# Mutating a minibinder against a ribonuclease P protein

A phenylalanine projects from a helix of the target, giving a hydrophobic foothold in a site rich in arginine and lysine. The target is the ribonuclease P protein component from the Parcubacteria group, and the binder is a 92-residue minibinder. All structures and outcomes here are computed, so each verdict describes a predicted interface that no experiment has tested.

Target sequence: MLPKAHRIAAHNDFEIIMRRGNTLDNGYVRFFWMPNALAKNRFGFLIKTRVFRHAVQRNQWKRVVRDLVQPFLNPKTSNTGYDCAMLLYKFPNIASTRTAWQQPICDLLARAGIINHV

Starting design: GRYVFDFEVERSRFLPEQLREGPEQDMDVDGVLMTVLLTFEYDPGDEEFARARIEVAQPPGVDDPALARRAAEHLLGIVLVVAELEKAEAQQ

A model of the two together, with the target as the first chain:
Amino acid sequence: MLPKAHRIAAHNDFEIIMRRGNTLDNGYVRFFWMPNALAKNRFGFLIKTRVFRHAVQRNQWKRVVRDLVQPFLNPKTSNTGYDCAMLLYKFPNIASTRTAWQQPICDLLARAGIINHV
Amino acid sequence: GRYVFDFEVERSRFLPEQLREGPEQDMDVDGVLMTVLLTFEYDPGDEEFARARIEVAQPPGVDDPALARRAAEHLLGIVLVVAELEKAEAQQ
């Protein structure tokens, strides 16, 4: 579970990020992000249930991606944080493991300029 | 606590495939992390409306129906935004 300070709070922040934020799409995750005034990166995750029919599958994916973003909770510059929403909308044909998801998640974050290249 | 809320939505706001199953989100409302799941229920003969059924699971020791309703309303808003974006994308 991400720390409270690094979770997107549900007072319309998701809607604002999705309507007015920047977006990238890798074919199975749609990534939305925008600057915040908090000097902390915050993350939120949504899953279309058609991608993973069973709750255990959805919980496994959520655990993997929460673990993968842990190193990036603080912004690369101390003055700018980002609110980041990830929507898993299509079956990716890859295992829900840290090894399999590290490159796709880090690539989205790097392409968005939220993290440096590895 | 666990709560269920029903909302009526216009089917015209959605692509047909979007009405098969809605999303699930772990949603933080006032520091309380809840699991929120939307499913659609609809009569195939009702071409105007569907029911968005939203289940909210609160963590142990939390039993706050007002907080659960806020979480459900937030997920509904997110789903409507996603539907809007996907319809626009489908029209190219």
């Amino acid at each position: 579970m991400l720390p409270k300070a690094h979770r997107i709070a549900a007072h319309n922040d998701f809607e604002i990020i999705m309507r007015r934020g920047n977006t990238l799409d890798n074919g199975y995750v749609r990534f939305f992000w925008m600057p915040n005034a908090l000097a902390k990166n915050r993350f939120g995750f949504l899953i279309k249930t058609r991608v993973f029919r069973h709750a255990v599958q959805r919980n496994q994916w959520k655990r993997v991606v929460r673990d993968l973003v842990q190193p990036f909770l603080n912004p690369k510059t101390s003055n700018t944080g980002y609110d980041c929403a990830m929507l898993l909308y299509k079956f990716p044909n890859i295992a829900s493991t840290r090894t399999a998801w590290q490159q796709p998640i880090c690539d989205l974050l790097a392409r968005a300029g939220i993290i440096n290249h590895v | 606590g666990r709560y269920v809320f029903d909302f009526e939505v216009e089917r015209s706001r959605f692509l047909p495939e979007q009405l098969r199953e809605g999303p699930e989100q772990d949603m933080d409302v006032d520091g309380v992390l809840m699991t929120v799941l939307l499913t659609f229920e609809y009569d195939p003969g009702d071409e105007e409306f569907a029911r968005a059924r939203i289940e909210v699971a609160q963590p142990p020791g939390v039993d706050d129906p007002a907080l659960a309703r806020r979480a459900a309303e937030h997920l509904l808003g997110i789903v409507l935004v996603v539907a809007e974006l996907e319809k626009a994308e489908a029209q190219q």

In the starting model, the binder's second strand pairs with the target backbone at I47, while its second helix lies across target F14 and M18. Each candidate is compared with the incumbent, the best design so far.

## Candidate 1: L33M and T35H

L33M with T35H gives a large predicted loss. On the binder's third strand, L33 originally rests against target M1 and R7, and T35 grazes target K62. The mutant cannot be placed reliably, so whether the flexible methionine or the bulkier histidine is responsible remains open.

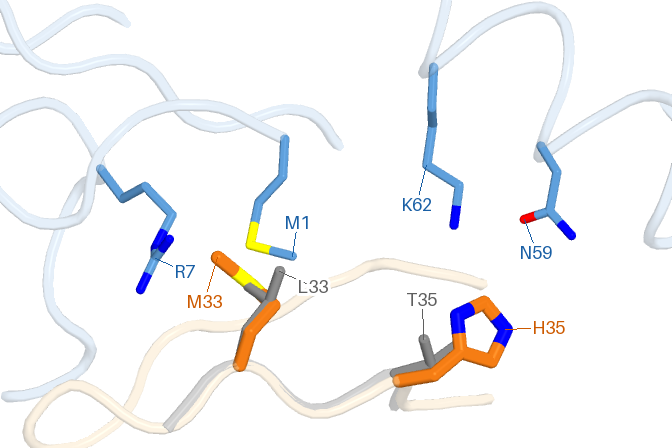
L33M and T35H overlaid on the earlier pose, with old side chains gray, new ones orange, and target M1, R7, N59 and K62 blue. Each close-up shows one of several predicted models, with close polar atoms joined by dashes; the text follows the consensus of the predictions, so the two can differ.

## Candidate 2: R20Y and L33F

R20Y and L33F are strongly disfavored by the calculation. The tyrosine removes a first-helix positive charge near target R50, and the phenylalanine enlarges the side chain facing target M1 and R7. Relieving repulsion looks reasonable, but no dependable complex emerges to explain the loss.

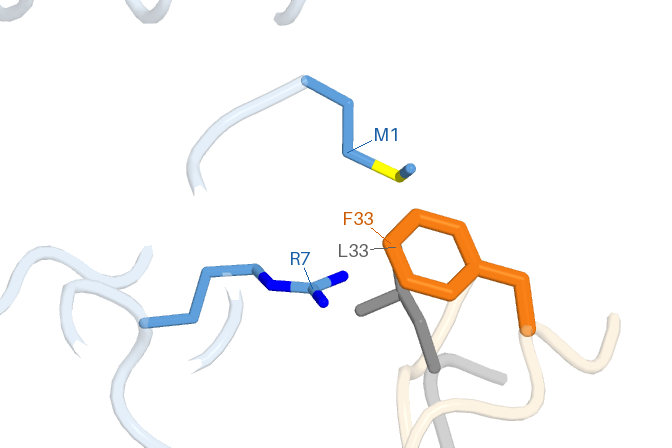
L33F beside target M1 and R7.

## Candidate 3: D28E and E89P

With D28E and E89P, predicted affinity falls sharply. In the incumbent, binder D28 forms a salt bridge with target R7, as binder E89 does with target R30. The new contacts are uncertain. Proline removes a charge and may disturb the end of the second helix, though the longer acid at 28 could also contribute.

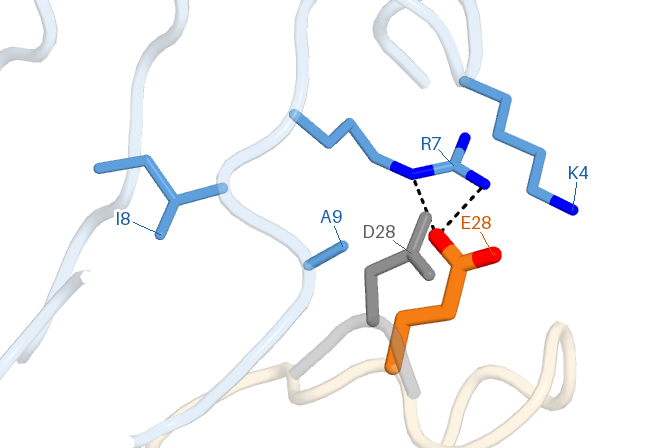
D28E with target K4, R7, I8 and A9.

## Candidate 4: E24Q and M27I

E24Q plus M27I brings a large predicted loss. Binder E24 hydrogen-bonds to target I47 through the backbone and forms salt bridges with target R58 and K62, while binder M27 touches target A10. Glutamine keeps the size but lacks the charge, a plausible reason why the mutant finds no convincing placement.

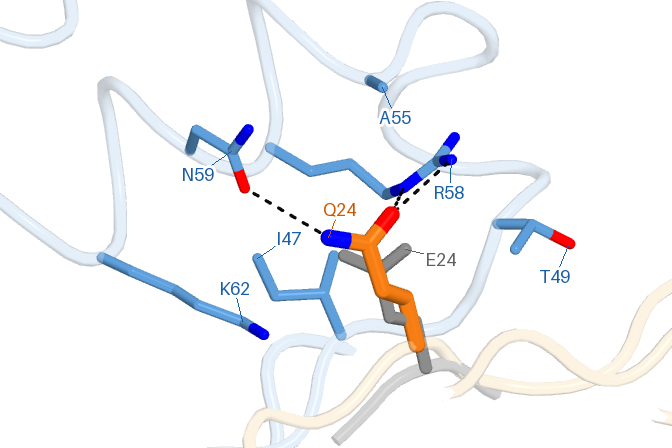
E24Q among target I47, R58, N59 and K62.

## Candidate 5: R20A and E24K

For R20A with E24K, predicted affinity falls steeply. Alanine removes the like charge near target R50, but lysine puts a positive group where the binder faces target R58 and K62. Repulsion there probably outweighs any relief, although the mutant's position is unresolved.

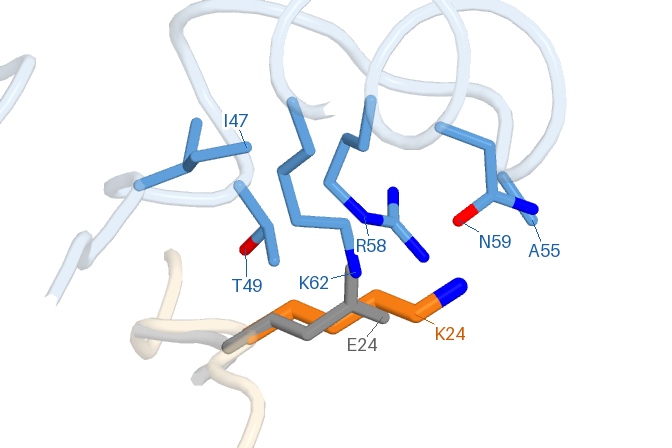
E24K overlaid on the earlier pose, near target I47, R58 and K62.

## Candidate 6: E21M and E24P

E21M and E24P are heavily disfavored by the calculation. Binder loop residue E21 originally hydrogen-bonds to target T49 and the backbone of R50, a role poorly suited to methionine. Proline at 24 lacks both the acid and the backbone NH useful for strand pairing. Either mutation could explain the absence of a trustworthy complex.

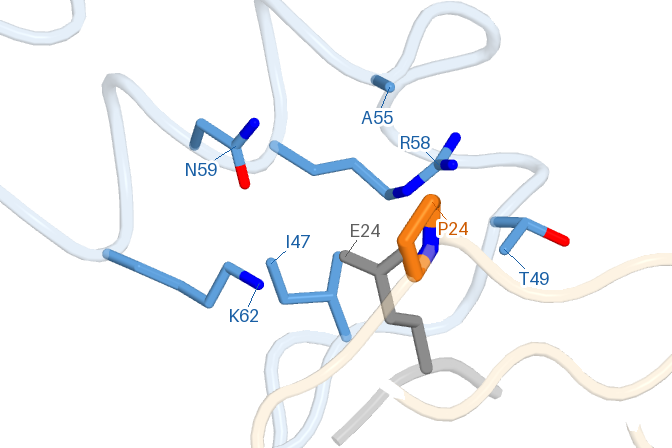
E24P overlaid on the earlier pose, near target I47, T49, R58 and K62.

## Candidate 7: D26N and V81A

Combining D26N and V81A produces a large predicted loss. Binder D26 pairs with target K62 and R66, and binder V81 nestles against target E15, M18 and R19. With the mutant's docking uncertain, lost charge on the strand and reduced packing on the helix are both possible causes.

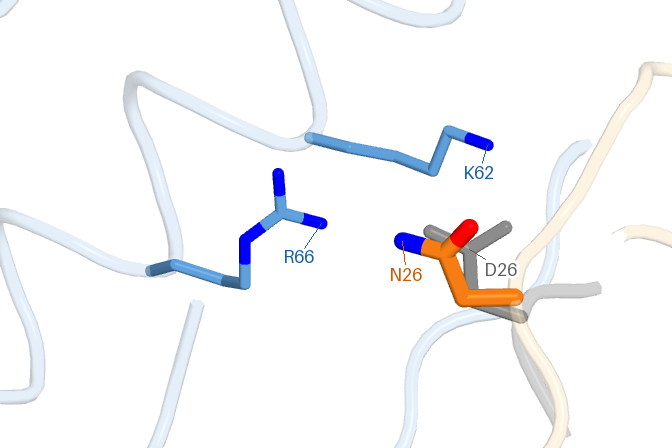
D26N overlaid on the earlier pose, beside target K62 and R66.

## Candidate 8: I78K and E89Q

Under I78K and E89Q, predicted affinity falls a long way. Binder I78 covers target F14 and M18, where burying a lysine is likely to be costly. Glutamine also gives up the charge that pairs with target R30. No reliable arrangement is available to confirm either effect.

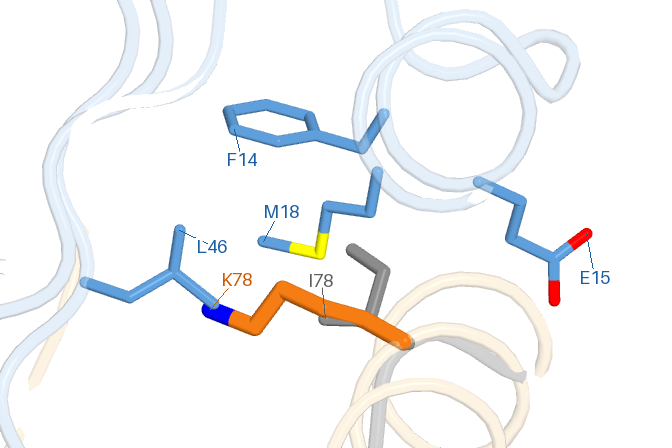
I78K overlaid on the earlier pose, with target F14, E15, M18 and L46.

## Candidate 9: I78M and E86R

I78M with E86R is strongly disfavored by the calculation. Methionine keeps a hydrophobic group for target F14 and M18, whereas arginine reverses the charge that pairs with target K48. The reversal is a natural suspect, but it is not tested alone and the new contacts cannot be read.

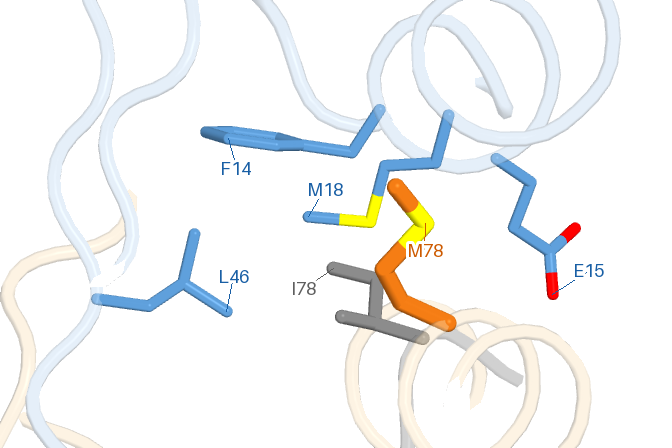
I78M overlaid on the earlier pose, with target F14, E15, M18 and L46.

## Candidate 10: D28M and I78V

D28M and I78V give a large predicted loss. Methionine cannot keep the salt bridge to target R7, and valine shortens the side chain over target F14 and M18. The complex is too uncertain to separate these effects. The starting design remains the incumbent.

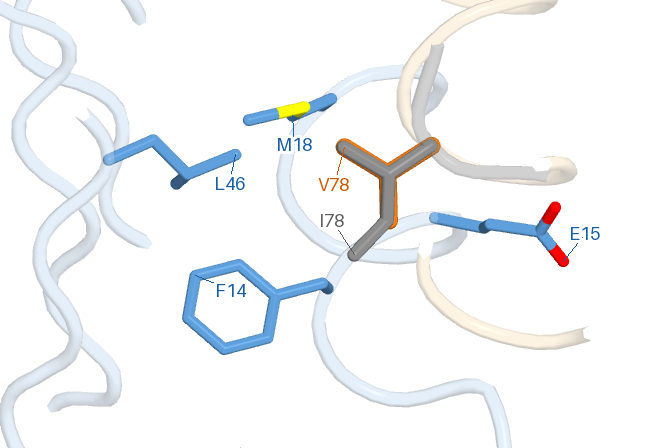
I78V overlaid on the earlier pose, with target F14, E15, M18 and L46.

## Candidate 11: H74K and I78V

With H74K and I78V, predicted affinity rises. On the binder's second helix, K74 keeps the histidine's contact with target H11 but loses its packing and hydrogen bond at target A10. V78 still covers target F14 and M18.

These contacts do not readily explain the gain, although lysine may suit the nearby target acid D13. Since valine appears here too, the loss in candidate 10 seems to involve D28M or that particular combination. Both H74K and I78V carry forward.

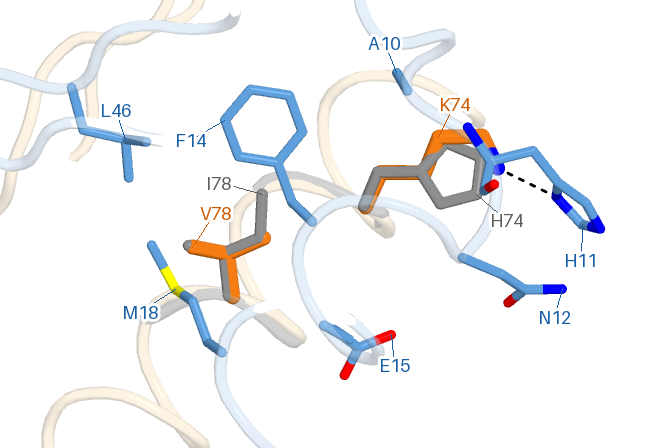
H74K and I78V with target A10, H11, F14 and M18.

## Candidate 12: P23F and V29L

P23F and V29L deliver a large predicted gain. On the binder's second strand, P23 only skims target I47, K48 and T49, whereas F23 lies against target L46 and K48. Neither valine nor leucine at 29 holds a lasting target contact. Elsewhere, binder E21 loses its packing with target R50, and binder Q25 with target L46.

The ring plausibly adds hydrophobic burial, and replacing proline may regularize the strand, but an indirect contribution from L29 cannot be excluded. This candidate becomes the incumbent.

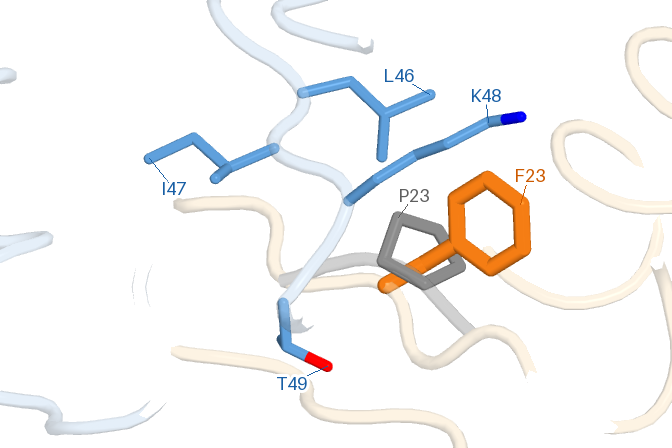
P23F beside target L46, I47, K48 and T49.

## Candidate 13: R20K and E89R

R20K and E89R leave predicted affinity about level. Binder residue 20 still only brushes target R50. R89 trades the salt bridge with target R30 for one with target D25, while sitting near the like charge of R30. Either charge apparently finds a partner here, and the incumbent stays.

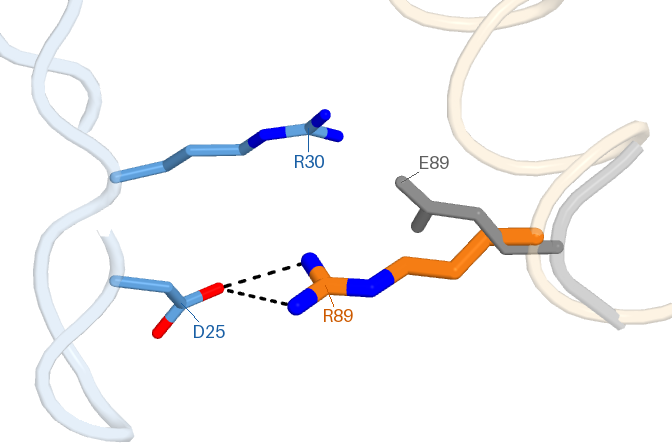
E89R with target D25 and R30.

## Candidate 14: Q25L and V81I

Q25L with V81I is neutral in the calculation. Binder L25 keeps target F14 and adds L46, while I81 meets the same target E15, M18 and R19 as valine. Binder E21 gains hydrogen bonds to the target backbone at T49 and R50, but binder V78 loses target E15. The shifts may offset one another, and neither mutation is kept.

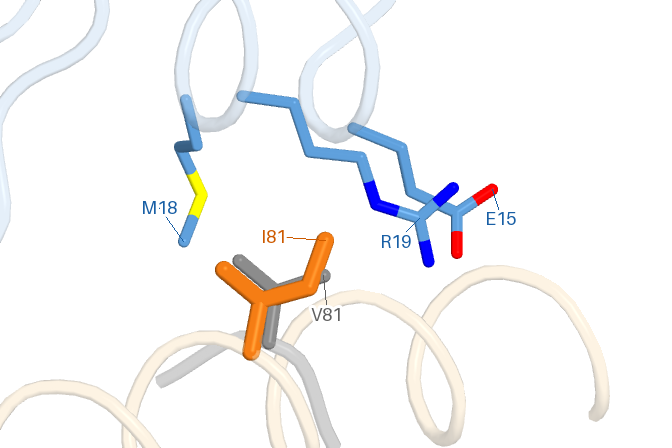
V81I with target E15, M18 and R19.

## Candidate 15: F23Y and L33F

F23Y and L33F make little predicted difference and are not retained. Binder Y23 preserves the contacts with target L46 and K48, and F33 touches target M1 as leucine does. L33F accompanies a large loss in candidate 2, so its effect seems to depend on the surrounding sequence.

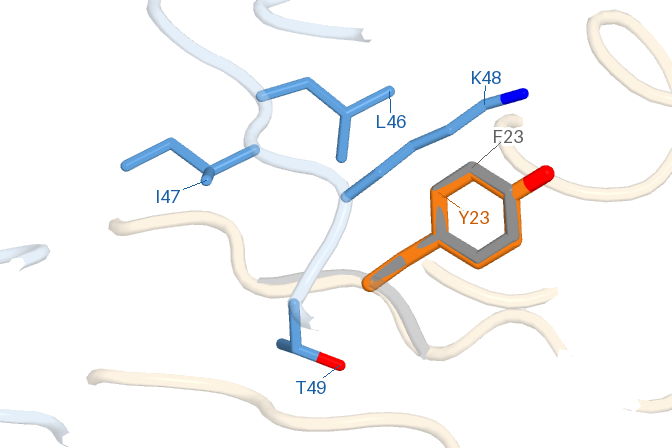
F23Y beside target L46, I47, K48 and T49.

## Candidate 16: G31A and G77H

After G31A and G77H, predicted affinity holds steady. Binder loop position 31 stays at the fringe of target K4, and helix position 77 at the fringe of target E15. The added side chains appear to engage too little surface to matter, so the incumbent stands.

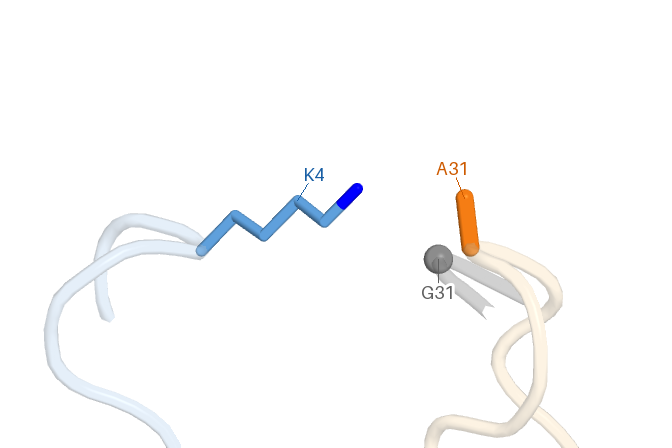
G31A near target K4.

## Candidate 17: R20Y and D28Q

R20Y with D28Q yields neither a predicted gain nor a loss. Binder Y20 hydrogen-bonds through its backbone to target R50, while Q28 gives up the salt bridge to target R7 without a stable replacement. That bridge is apparently dispensable or compensated in this background. Neither mutation carries forward.

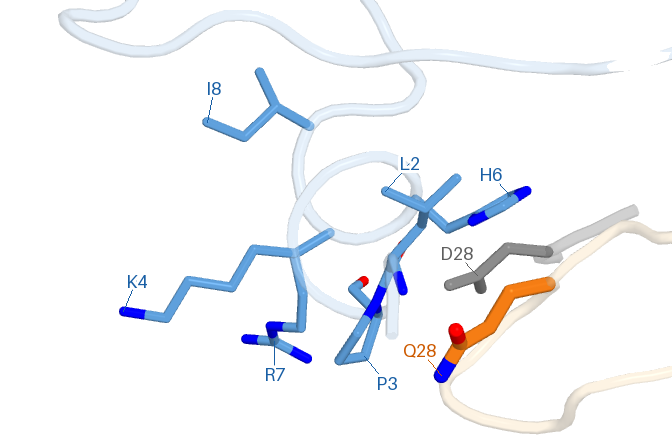
D28Q with target K4, H6, R7 and I8.

## Candidate 18: E21S and G31A

E21S and G31A roughly tie with the incumbent in the calculation. Binder E21 leans on target K48, whereas S21 contacts target R50 and hydrogen-bonds to the backbone of T49 and R50. Binder A31 now settles against target K4. These loop contacts bring no evident advantage, and the incumbent is unchanged.

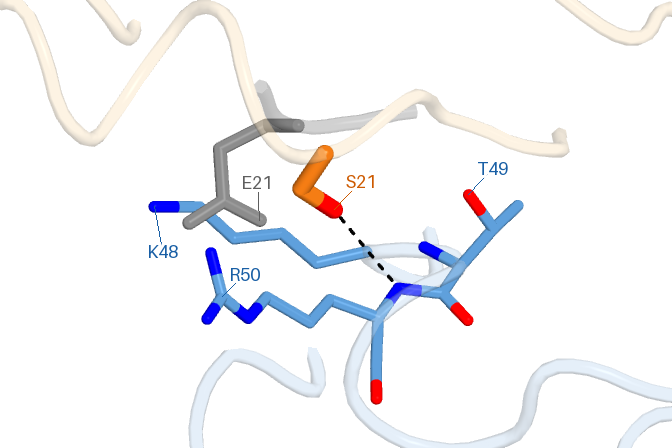
E21S with target K48, T49 and R50.

## The resulting design: P23F, V29L, H74K and I78V

Candidate 12 is the best overall, with a confidently modelled interface and a large predicted gain over the start. In its model, binder K74 forms a salt bridge with target D13.

Final design: GRYVFDFEVERSRFLPEQLREGFEQDMDLDGVLMTVLLTFEYDPGDEEFARARIEVAQPPGVDDPALARRAAEKLLGVVLVVAELEKAEAQQ

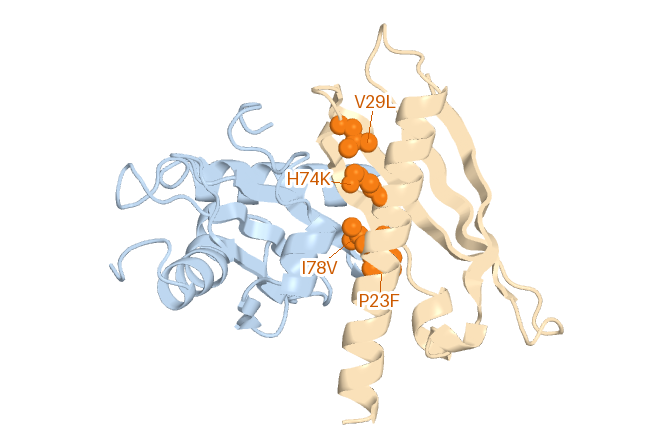
The whole final complex, with the target pale blue, the binder pale orange and side chains that differ from the start as orange spheres.

## What this target wants from a binder

The predictions favor a strand and adjoining loop that pair with the target backbone at I47 and T49, with acids at binder 24 and 26 facing target R58, K62 and R66. An aromatic ring at binder 23, either phenylalanine or tyrosine, suits target L46 and K48.

On the helix, they favor compact hydrophobic residues at binder 78, 81 and 82 over the patch around target F14 and M18, and leucine at 85 against target F32. Complementary charges line the edge: binder K74, E84 and E86 meet target D13, R19 and K48, respectively. Binder positions 20, 21, 28, 31, 33 and 89 accept some variation in the improved background.

The calculations argue against removing the acids at binder 24 and 26, putting a positive charge at 78 or 86, shrinking 81, or introducing proline into the strand or helix. Each of these cautions is inferred from paired mutations in the starting design.